Nanobody substitutions against the UPF0235 protein DMENIID0002_01370

Target sequence (possibly one domain of the protein): MQYMSKIFNYNPNKKLAIIALKVKANAKTNKIGEFVIINNQYHLKLSIKAVPKDGKANDAIVNFLSKEWKICKNNFEIILGHTNILKLLAIKNIELDYLNLHLKHYIHKIEV

Starting nanobody (VHH): QVQLVESGGGMVQPGGSLRLSCAASGFDGLFQLISWVRRAPGKGPEWVSTIALIGGFADYADSVKGRFTISRDNAKNTLYLQMNSLKPEDTALYYCAKGKLFNRGEYDYWGQGTQVTVSS

Predicted structure:
Amino acid sequence: MQYMSKIFNYNPNKKLAIIALKVKANAKTNKIGEFVIINNQYHLKLSIKAVPKDGKANDAIVNFLSKEWKICKNNFEIILGHTNILKLLAIKNIELDYLNLHLKHYIHKIEV
Amino acid sequence: QVQLVESGGGMVQPGGSLRLSCAASGFDGLFQLISWVRRAPGKGPEWVSTIALIGGFADYADSVKGRFTISRDNAKNTLYLQMNSLKPEDTALYYCAKGKLFNRGEYDYWGQGTQVTVSS
């Protein structure tokens, strides 16, 4: 029924989502921003207080999103871009409707 | 069935360039990470680079950053590793490998490898 969003990628057979992030580490606050287009692909902007050192920013991303979206930390993994401001986040064992409940709050400025 | 076939290896002098290809087929969808891994004589496997089939994101080992570029051509189901400024220590058998999306470093499928030899 629902198609994969151009905003993120979802595999219903595996209950797996992949979301691209644009991350600002060493920020003043932890904050989820809006989706932006970079290289023709949507990225969720994210500010993280942690320093970009020894995986601390990546751990903080997972901890922050786990609390914000009420998704178990073990269901998240940064699968690419571990030392890059552009990252890929994987979420396993996730229902599309549940994820959309959270992500819809960040897409109100995206042209469809 | 998943198949990975490497090509493009050869002998070059230090400072030279080579472009490796990995013909990749049999994947189930775009939720895949494909890696180049190399094995130098007398050493264990060393991760070189990874690309996500979705989004084209790439990551590199520190030893090759700035010299190697991974890319893909989805229309041809082919991955490339452009290797520039080659050094003798880049001499190795280069494999294309596919692993699980989670638990990085665990590879399910490997190609046969293509030899790169850098010598004066």

The site on DMENIID0002_01370 lay mostly on β-strands. The target's Leu16, Ile18, Ile79, Leu80 and Leu88 offered a hydrophobic surface, accompanied by polar residues such as Asn9, Glu77, His82 and Lys92. The starting nanobody reached it with all three CDR loops. Every structure and binding outcome described here was predicted by computation, and none was measured.

1. Changing phenylalanine 102 to methionine in the binder's CDR3 improved the modelled interface. Phe102 had rested against the target's Leu16, Glu77, Ala90 and Lys92, and methionine kept all of these except Leu16. A flexible hydrophobic chain may have fitted between the long glutamate and lysine side chains more easily than a rigid ring. Met102 was carried forward.

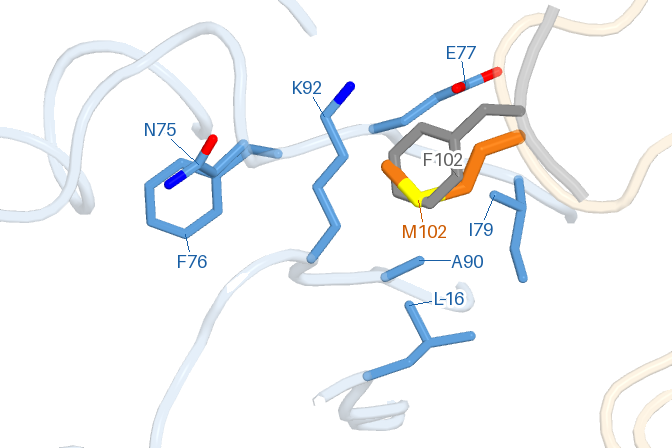
Phenylalanine 102 (gray) to methionine (orange), with target residues including Leu16, Glu77, Ala90 and Lys92 in blue. Only one of the repeated predictions is pictured each time, with dashes for its possible hydrogen bonds; the discussion ignores those that don't recur across predictions.

2. With phenylalanine 57 to arginine and alanine 58 to glutamate, both in CDR2, computed binding went down sharply from the best design so far. Phe57 had covered the target's Leu80, Leu86, Lys87 and Leu88, while Ala58 only grazed Leu80. The mutant could not be placed reliably on the target. Putting a positive charge among leucines and beside a lysine was a plausible cause, though the two substitutions were not separated.

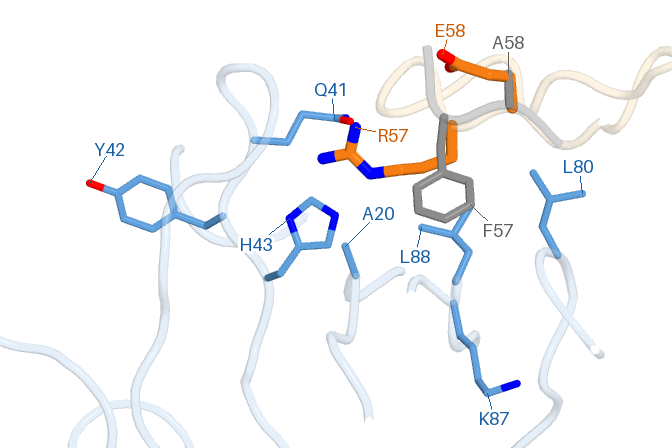
Phenylalanine 57 to arginine and alanine 58 to glutamate, overlaid on the earlier pose near target Leu80, Lys87 and Leu88.

3. The predicted effect of asparagine 103 to tyrosine in CDR3 was strongly negative. Asn103 had made a backbone hydrogen bond to the target's Glu77, and the mutant gave no dependable binding arrangement. Tyrosine has the same backbone groups, so that contact alone did not explain the result. The large ring may have been hard to accommodate in this loop.

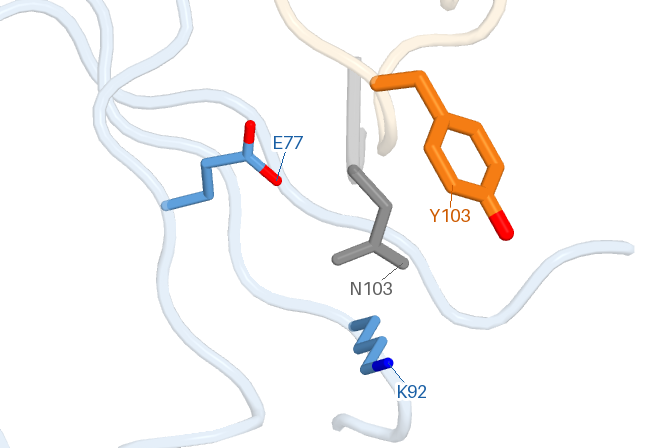
Asparagine 103 to tyrosine, overlaid on the earlier pose beside target Glu77 and Lys92.

4. Phenylalanine 57 to aspartate, together with methionine 102 to tyrosine, made a much poorer predicted binder. The old residues had met the target's leucine cluster and its Glu77, Ala90 and Lys92 patch, respectively, and the new complex was too uncertain to interpret. Burying a carboxylate against leucines would be costly, but the tyrosine could also have contributed.

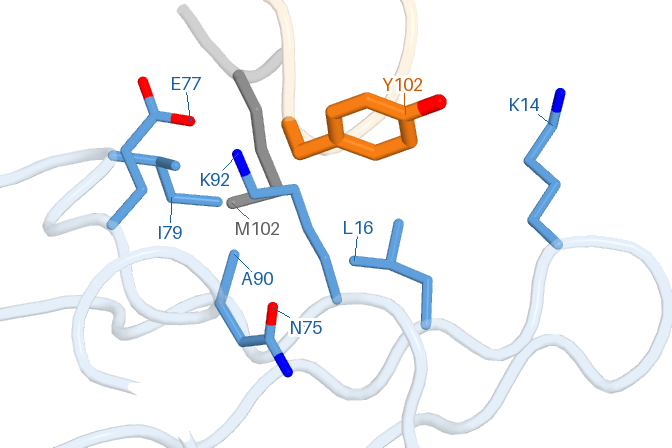
Methionine 102 to tyrosine, with target Leu16, Glu77, Ala90 and Lys92.

5. The modelled interface deteriorated severely on changing leucine 33 to glycine in CDR1. Leu33 had lain against the target's Ile79, and without its side chain no convincing complex emerged. Glycine removes hydrophobic surface and loosens the backbone, and either could have mattered.

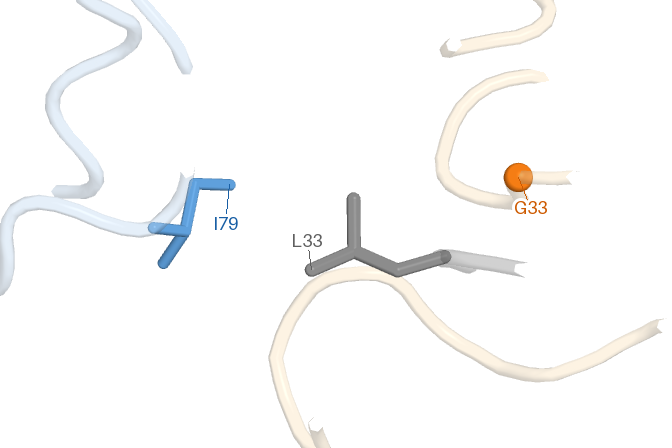
Leucine 33 to glycine, beside target Ile79.

6. The mutant taking leucine 33 to phenylalanine was predicted to bind far more weakly. Again, a defined contact with the target's Ile79 gave way to an uncertain placement. Alongside the glycine result, this suggested that position 33 needed a particular size and shape as well as hydrophobicity. Leu33 stayed.

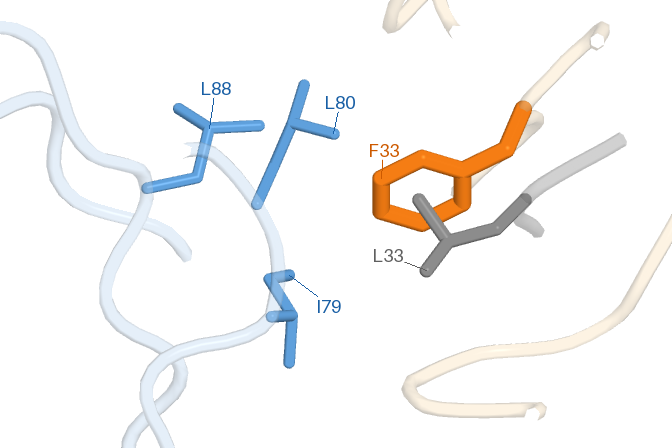
Leucine 33 to phenylalanine, with target Ile79, Leu80 and Leu88.

7. Pairing phenylalanine 57 to glutamine with leucine 101 to tyrosine in CDR3 sent computed binding far down. The nanobody shifted on the target. Gln57 kept the ring's partners and hydrogen-bonded to the target's His43, while Tyr101 kept Leu16 but exchanged Ile79 for Ile18. The binder's Phe31 left target Tyr10, Asn11 and Leu16 and picked up Leu88. Further hydrogen bonds, to the target's Asn39 and His82, apparently did not make up for the disturbed packing.

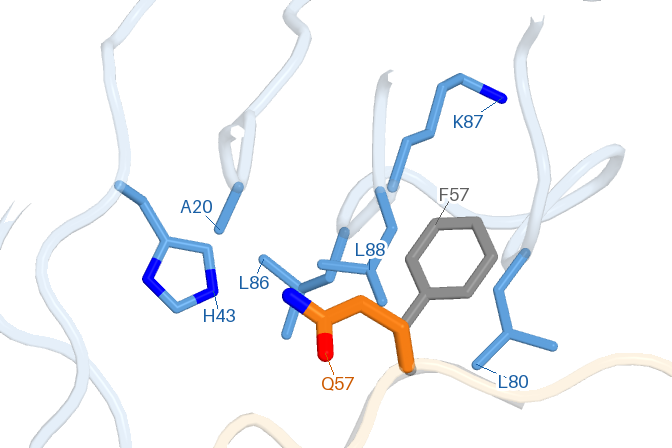
Phenylalanine 57 to glutamine, with the old binder overlaid on the new pose near target His43, Leu80, Leu86 and Leu88.

8. Isoleucine 54 to phenylalanine in CDR2, combined with methionine 102 to phenylalanine, had a negative predicted effect. Position 54 moved from the target's Asn9 to Ile18 and Leu88, and Phe102 regained Leu16. The added hydrophobic contacts did not explain the decline. Since this mutant also undid the first substitution, Phe54 could not be blamed on its own.

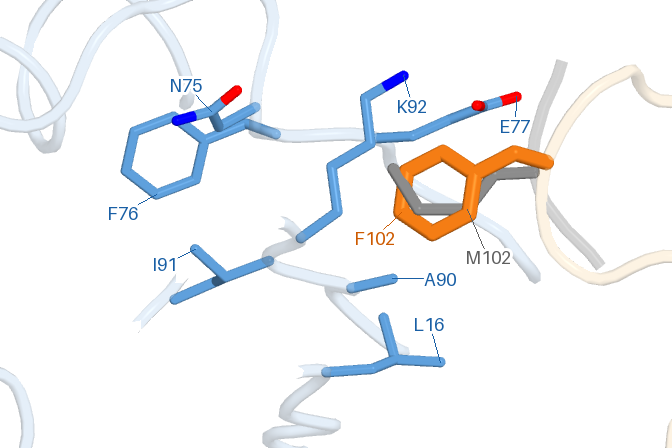
Methionine 102 to phenylalanine, with target Leu16, Glu77, Ala90 and Lys92.

9. Changing threonine 50 to lysine in CDR2 gave a poorer predicted binder. Both side chains touched the target's Leu80, so the contacts offered no clear reason. A long, charged residue probably suited that nonpolar neighbour less well than compact threonine, which was retained.

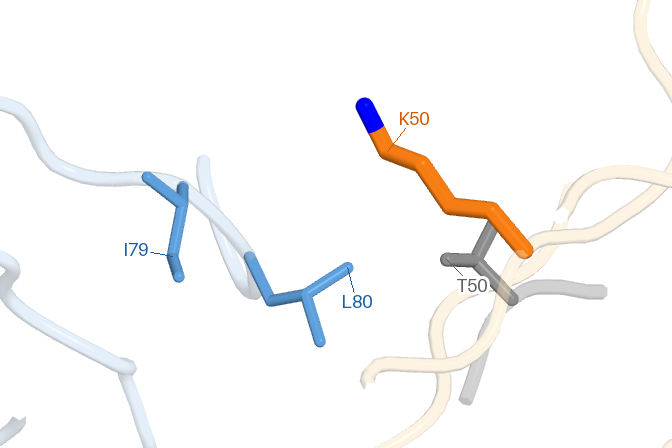
Threonine 50 to lysine, beside target Ile79 and Leu80.

10. When CDR1 was changed from phenylalanine 31 to serine, the modelled interface deteriorated greatly. The ring had spanned the target's Asn9, Tyr10, Asn11, Leu16 and Ile18, whereas the serine mutant had no well-defined position on the target. A small hydroxyl side chain cannot cover that much surface, which suggested that Phe31 served as an anchor.

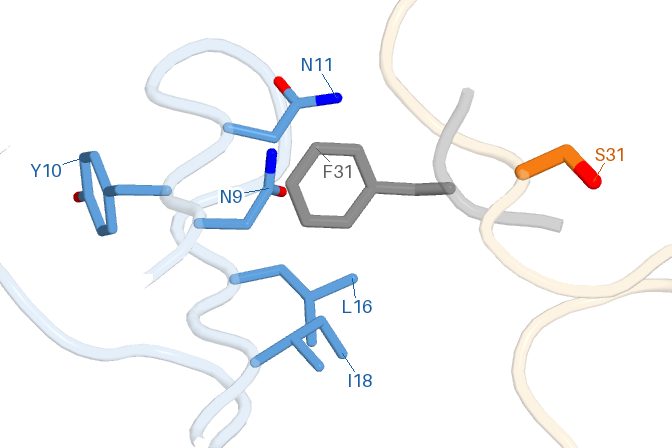
Phenylalanine 31 to serine, with target Asn9, Tyr10, Asn11, Leu16 and Ile18.

11. With methionine 102 to isoleucine, computed binding went down. Ile102 kept the target's Lys92 and reached Leu16, but lost Glu77 and Ala90. Elsewhere, the binder's Asn103 gained a hydrogen bond to target Lys92, and its Phe31 lost contact with target Asn9. The shorter, β-branched chain seemed less able to reach across the patch, and Met102 remained.

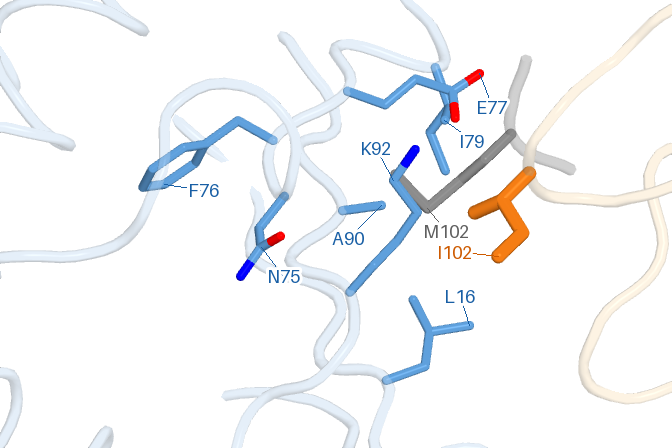
Methionine 102 to isoleucine, with target Leu16, Glu77, Ala90 and Lys92.

12. A mutant combining glycine 55 to asparagine in CDR2 with asparagine 103 to arginine was predicted to bind much more tightly. Asn55 preserved the backbone hydrogen bond to the target's Gln41 and added a hydrogen bond to Asn9, a natural pairing of amides. Arg103 only brushed target Glu77, where asparagine had made a backbone bond. The binder's Leu33 gained target Leu80 and its Phe57 gained Ala20, while its Asp59 lost Leu80. The new bond and adjusted packing may both have helped, but neither substitution could be credited alone. Both entered the best design so far.

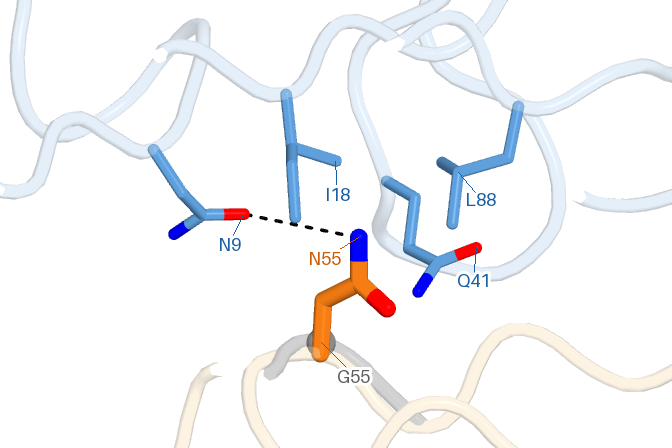
Glycine 55 to asparagine, with target Asn9, Ile18, Gln41 and Leu88.

13. For alanine 52 to phenylalanine in CDR2 plus arginine 104 to glutamine in CDR3, the predicted effect was negative. Ala52 had scarcely reached the target's Leu80 and Leu88, whereas Phe52 pressed against Asn9, Ile18 and Leu88. Gln104 gave up arginine's hydrogen bond and packing with target His82, leaving only glancing contacts. Either crowding by the ring or the change at 104 could have been responsible, and neither was kept.

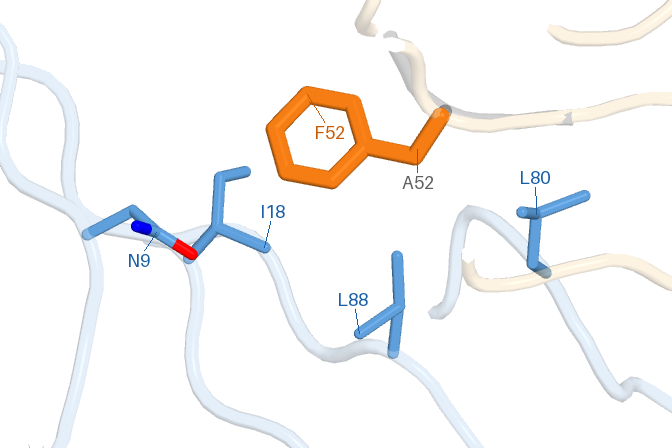
Alanine 52 to phenylalanine, with target Asn9, Ile18, Leu80 and Leu88.

14. With alanine 52 to leucine and arginine 104 to glycine, computed binding went up. Leu52 settled against the target's Ile18 and Leu88, while Gly104 lost His82 and made no lasting contact. The binder's Phe57 gained target Gln41, its Asp59 regained Leu80 as its Leu33 lost it, and its Arg103 hydrogen-bonded to the backbone of target Asn74. Leucine plausibly filled a hydrophobic gap better than alanine or phenylalanine, although glycine may also have let CDR3 adjust. Both substitutions were carried forward.

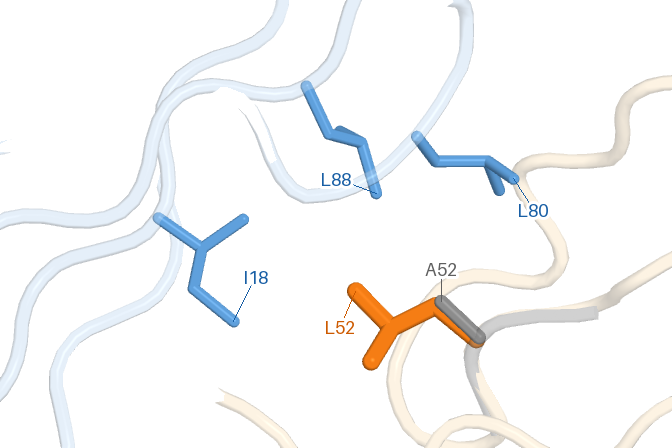
Alanine 52 to leucine, with target Ile18, Leu80 and Leu88.

15. Leucine 33 to threonine, together with phenylalanine 57 to asparagine, produced a far poorer predicted binder. Leu33 had contacted the target's Ile79, and Phe57 a broad patch including Ala20, Leu80, Leu86 and Leu88. No trustworthy complex was obtained with the smaller, polar replacements. Lost hydrophobic packing was the likely reason, consistent with the earlier mutants at both positions.

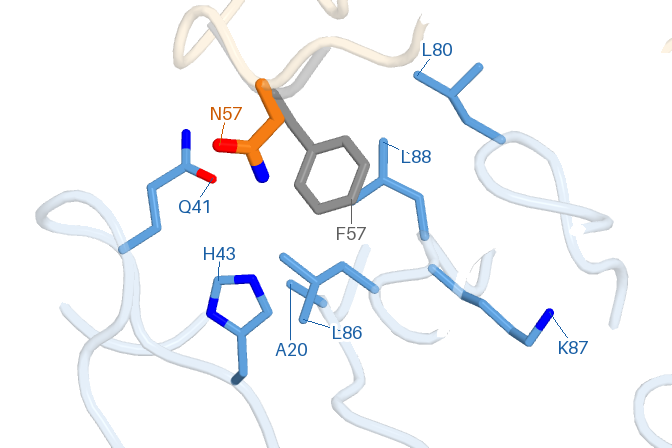
Phenylalanine 57 to asparagine, overlaid on the earlier pose near target Ala20, Leu80, Leu86 and Leu88.

16. Changing arginine 103 to glutamate left computed binding about the same. Glu103 kept the backbone hydrogen bond to the target's Glu77 and formed a salt bridge with Lys92, where arginine had brought two positive charges close together. However, it lost the bond to target Asn74 and the packing against Glu77. These effects may have cancelled, and Arg103 stayed.

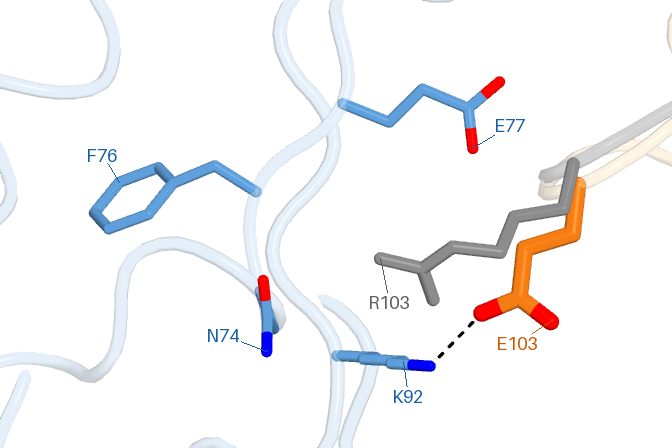
Arginine 103 to glutamate, with target Asn74, Phe76, Glu77 and Lys92.

17. Asparagine 55 to serine, paired with methionine 102 to phenylalanine, had an essentially neutral predicted effect. Ser55 lost the hydrogen bonds to the target's Asn9 and Gln41, while Phe102 touched the same residues as methionine. The binder's Phe57 also lost target Gln41, and its Arg103 lost the bond to target Asn74. The contacts did not explain why so little changed, but those hydrogen bonds appeared dispensable in this combination. Neither substitution was kept.

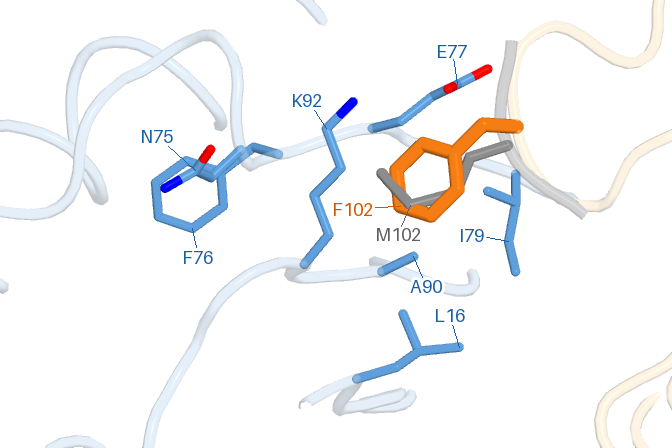
Methionine 102 to phenylalanine, shown with target Glu77, Ile79, Ala90 and Lys92.

The best design overall was mutant 14, which differed from the start by Leu52, Asn55, Met102, Arg103 and Gly104. It was predicted to bind much more tightly than the starting nanobody, with a confidently modelled interface.

Final sequence: QVQLVESGGGMVQPGGSLRLSCAASGFDGLFQLISWVRRAPGKGPEWVSTILLINGFADYADSVKGRFTISRDNAKNTLYLQMNSLKPEDTALYYCAKGKLMRGGEYDYWGQGTQVTVSS

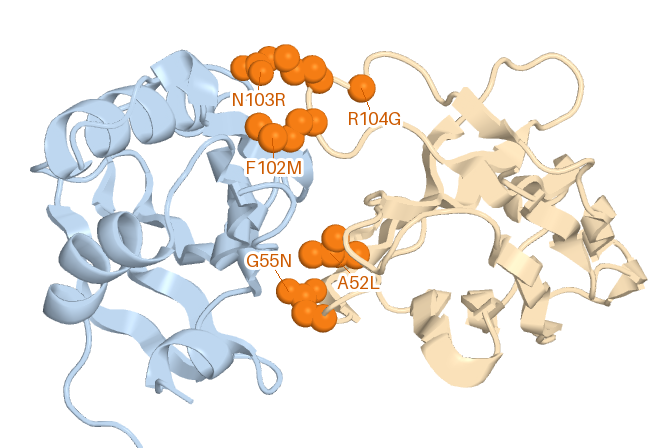
The whole final complex, with the target in pale blue, the binder in pale orange and the side chains that differ from the start as orange spheres.

Against this target, the predictions favored well-fitted hydrophobic side chains across the strands. The binder's aromatic Phe31 covered the target's Asn9 to Asn11 and Ile18, and its Phe57 covered the Leu80, Leu86 and Leu88 cluster. A medium-sized leucine at binder position 33 suited target Ile79, which the binder's Leu101 also contacted. Around these, the favored binder residues were compact threonine at 50, flexible methionine at 102 (though phenylalanine was tolerated alongside Ser55), and leucine at 52 paired with glycine at 104. Asn55 and Arg103 together gave the largest predicted step up, yet serine at 55 and glutamate at 103 each appeared in a comparable mutant, so these polar positions seemed to allow some choice.

The predictions argued against shrinking the binder's Phe31 to serine, making Leu33 much smaller or larger, and placing lysine at 50, isoleucine at 102 or tyrosine at 103. Every mutant with a polar or charged residue at 57 was a far poorer predicted binder, and those with phenylalanine at 52 or 54 were also poorer, although each carried a second substitution. Overall, they favored preserving the hydrophobic fit over trading it for extra hydrogen bonds.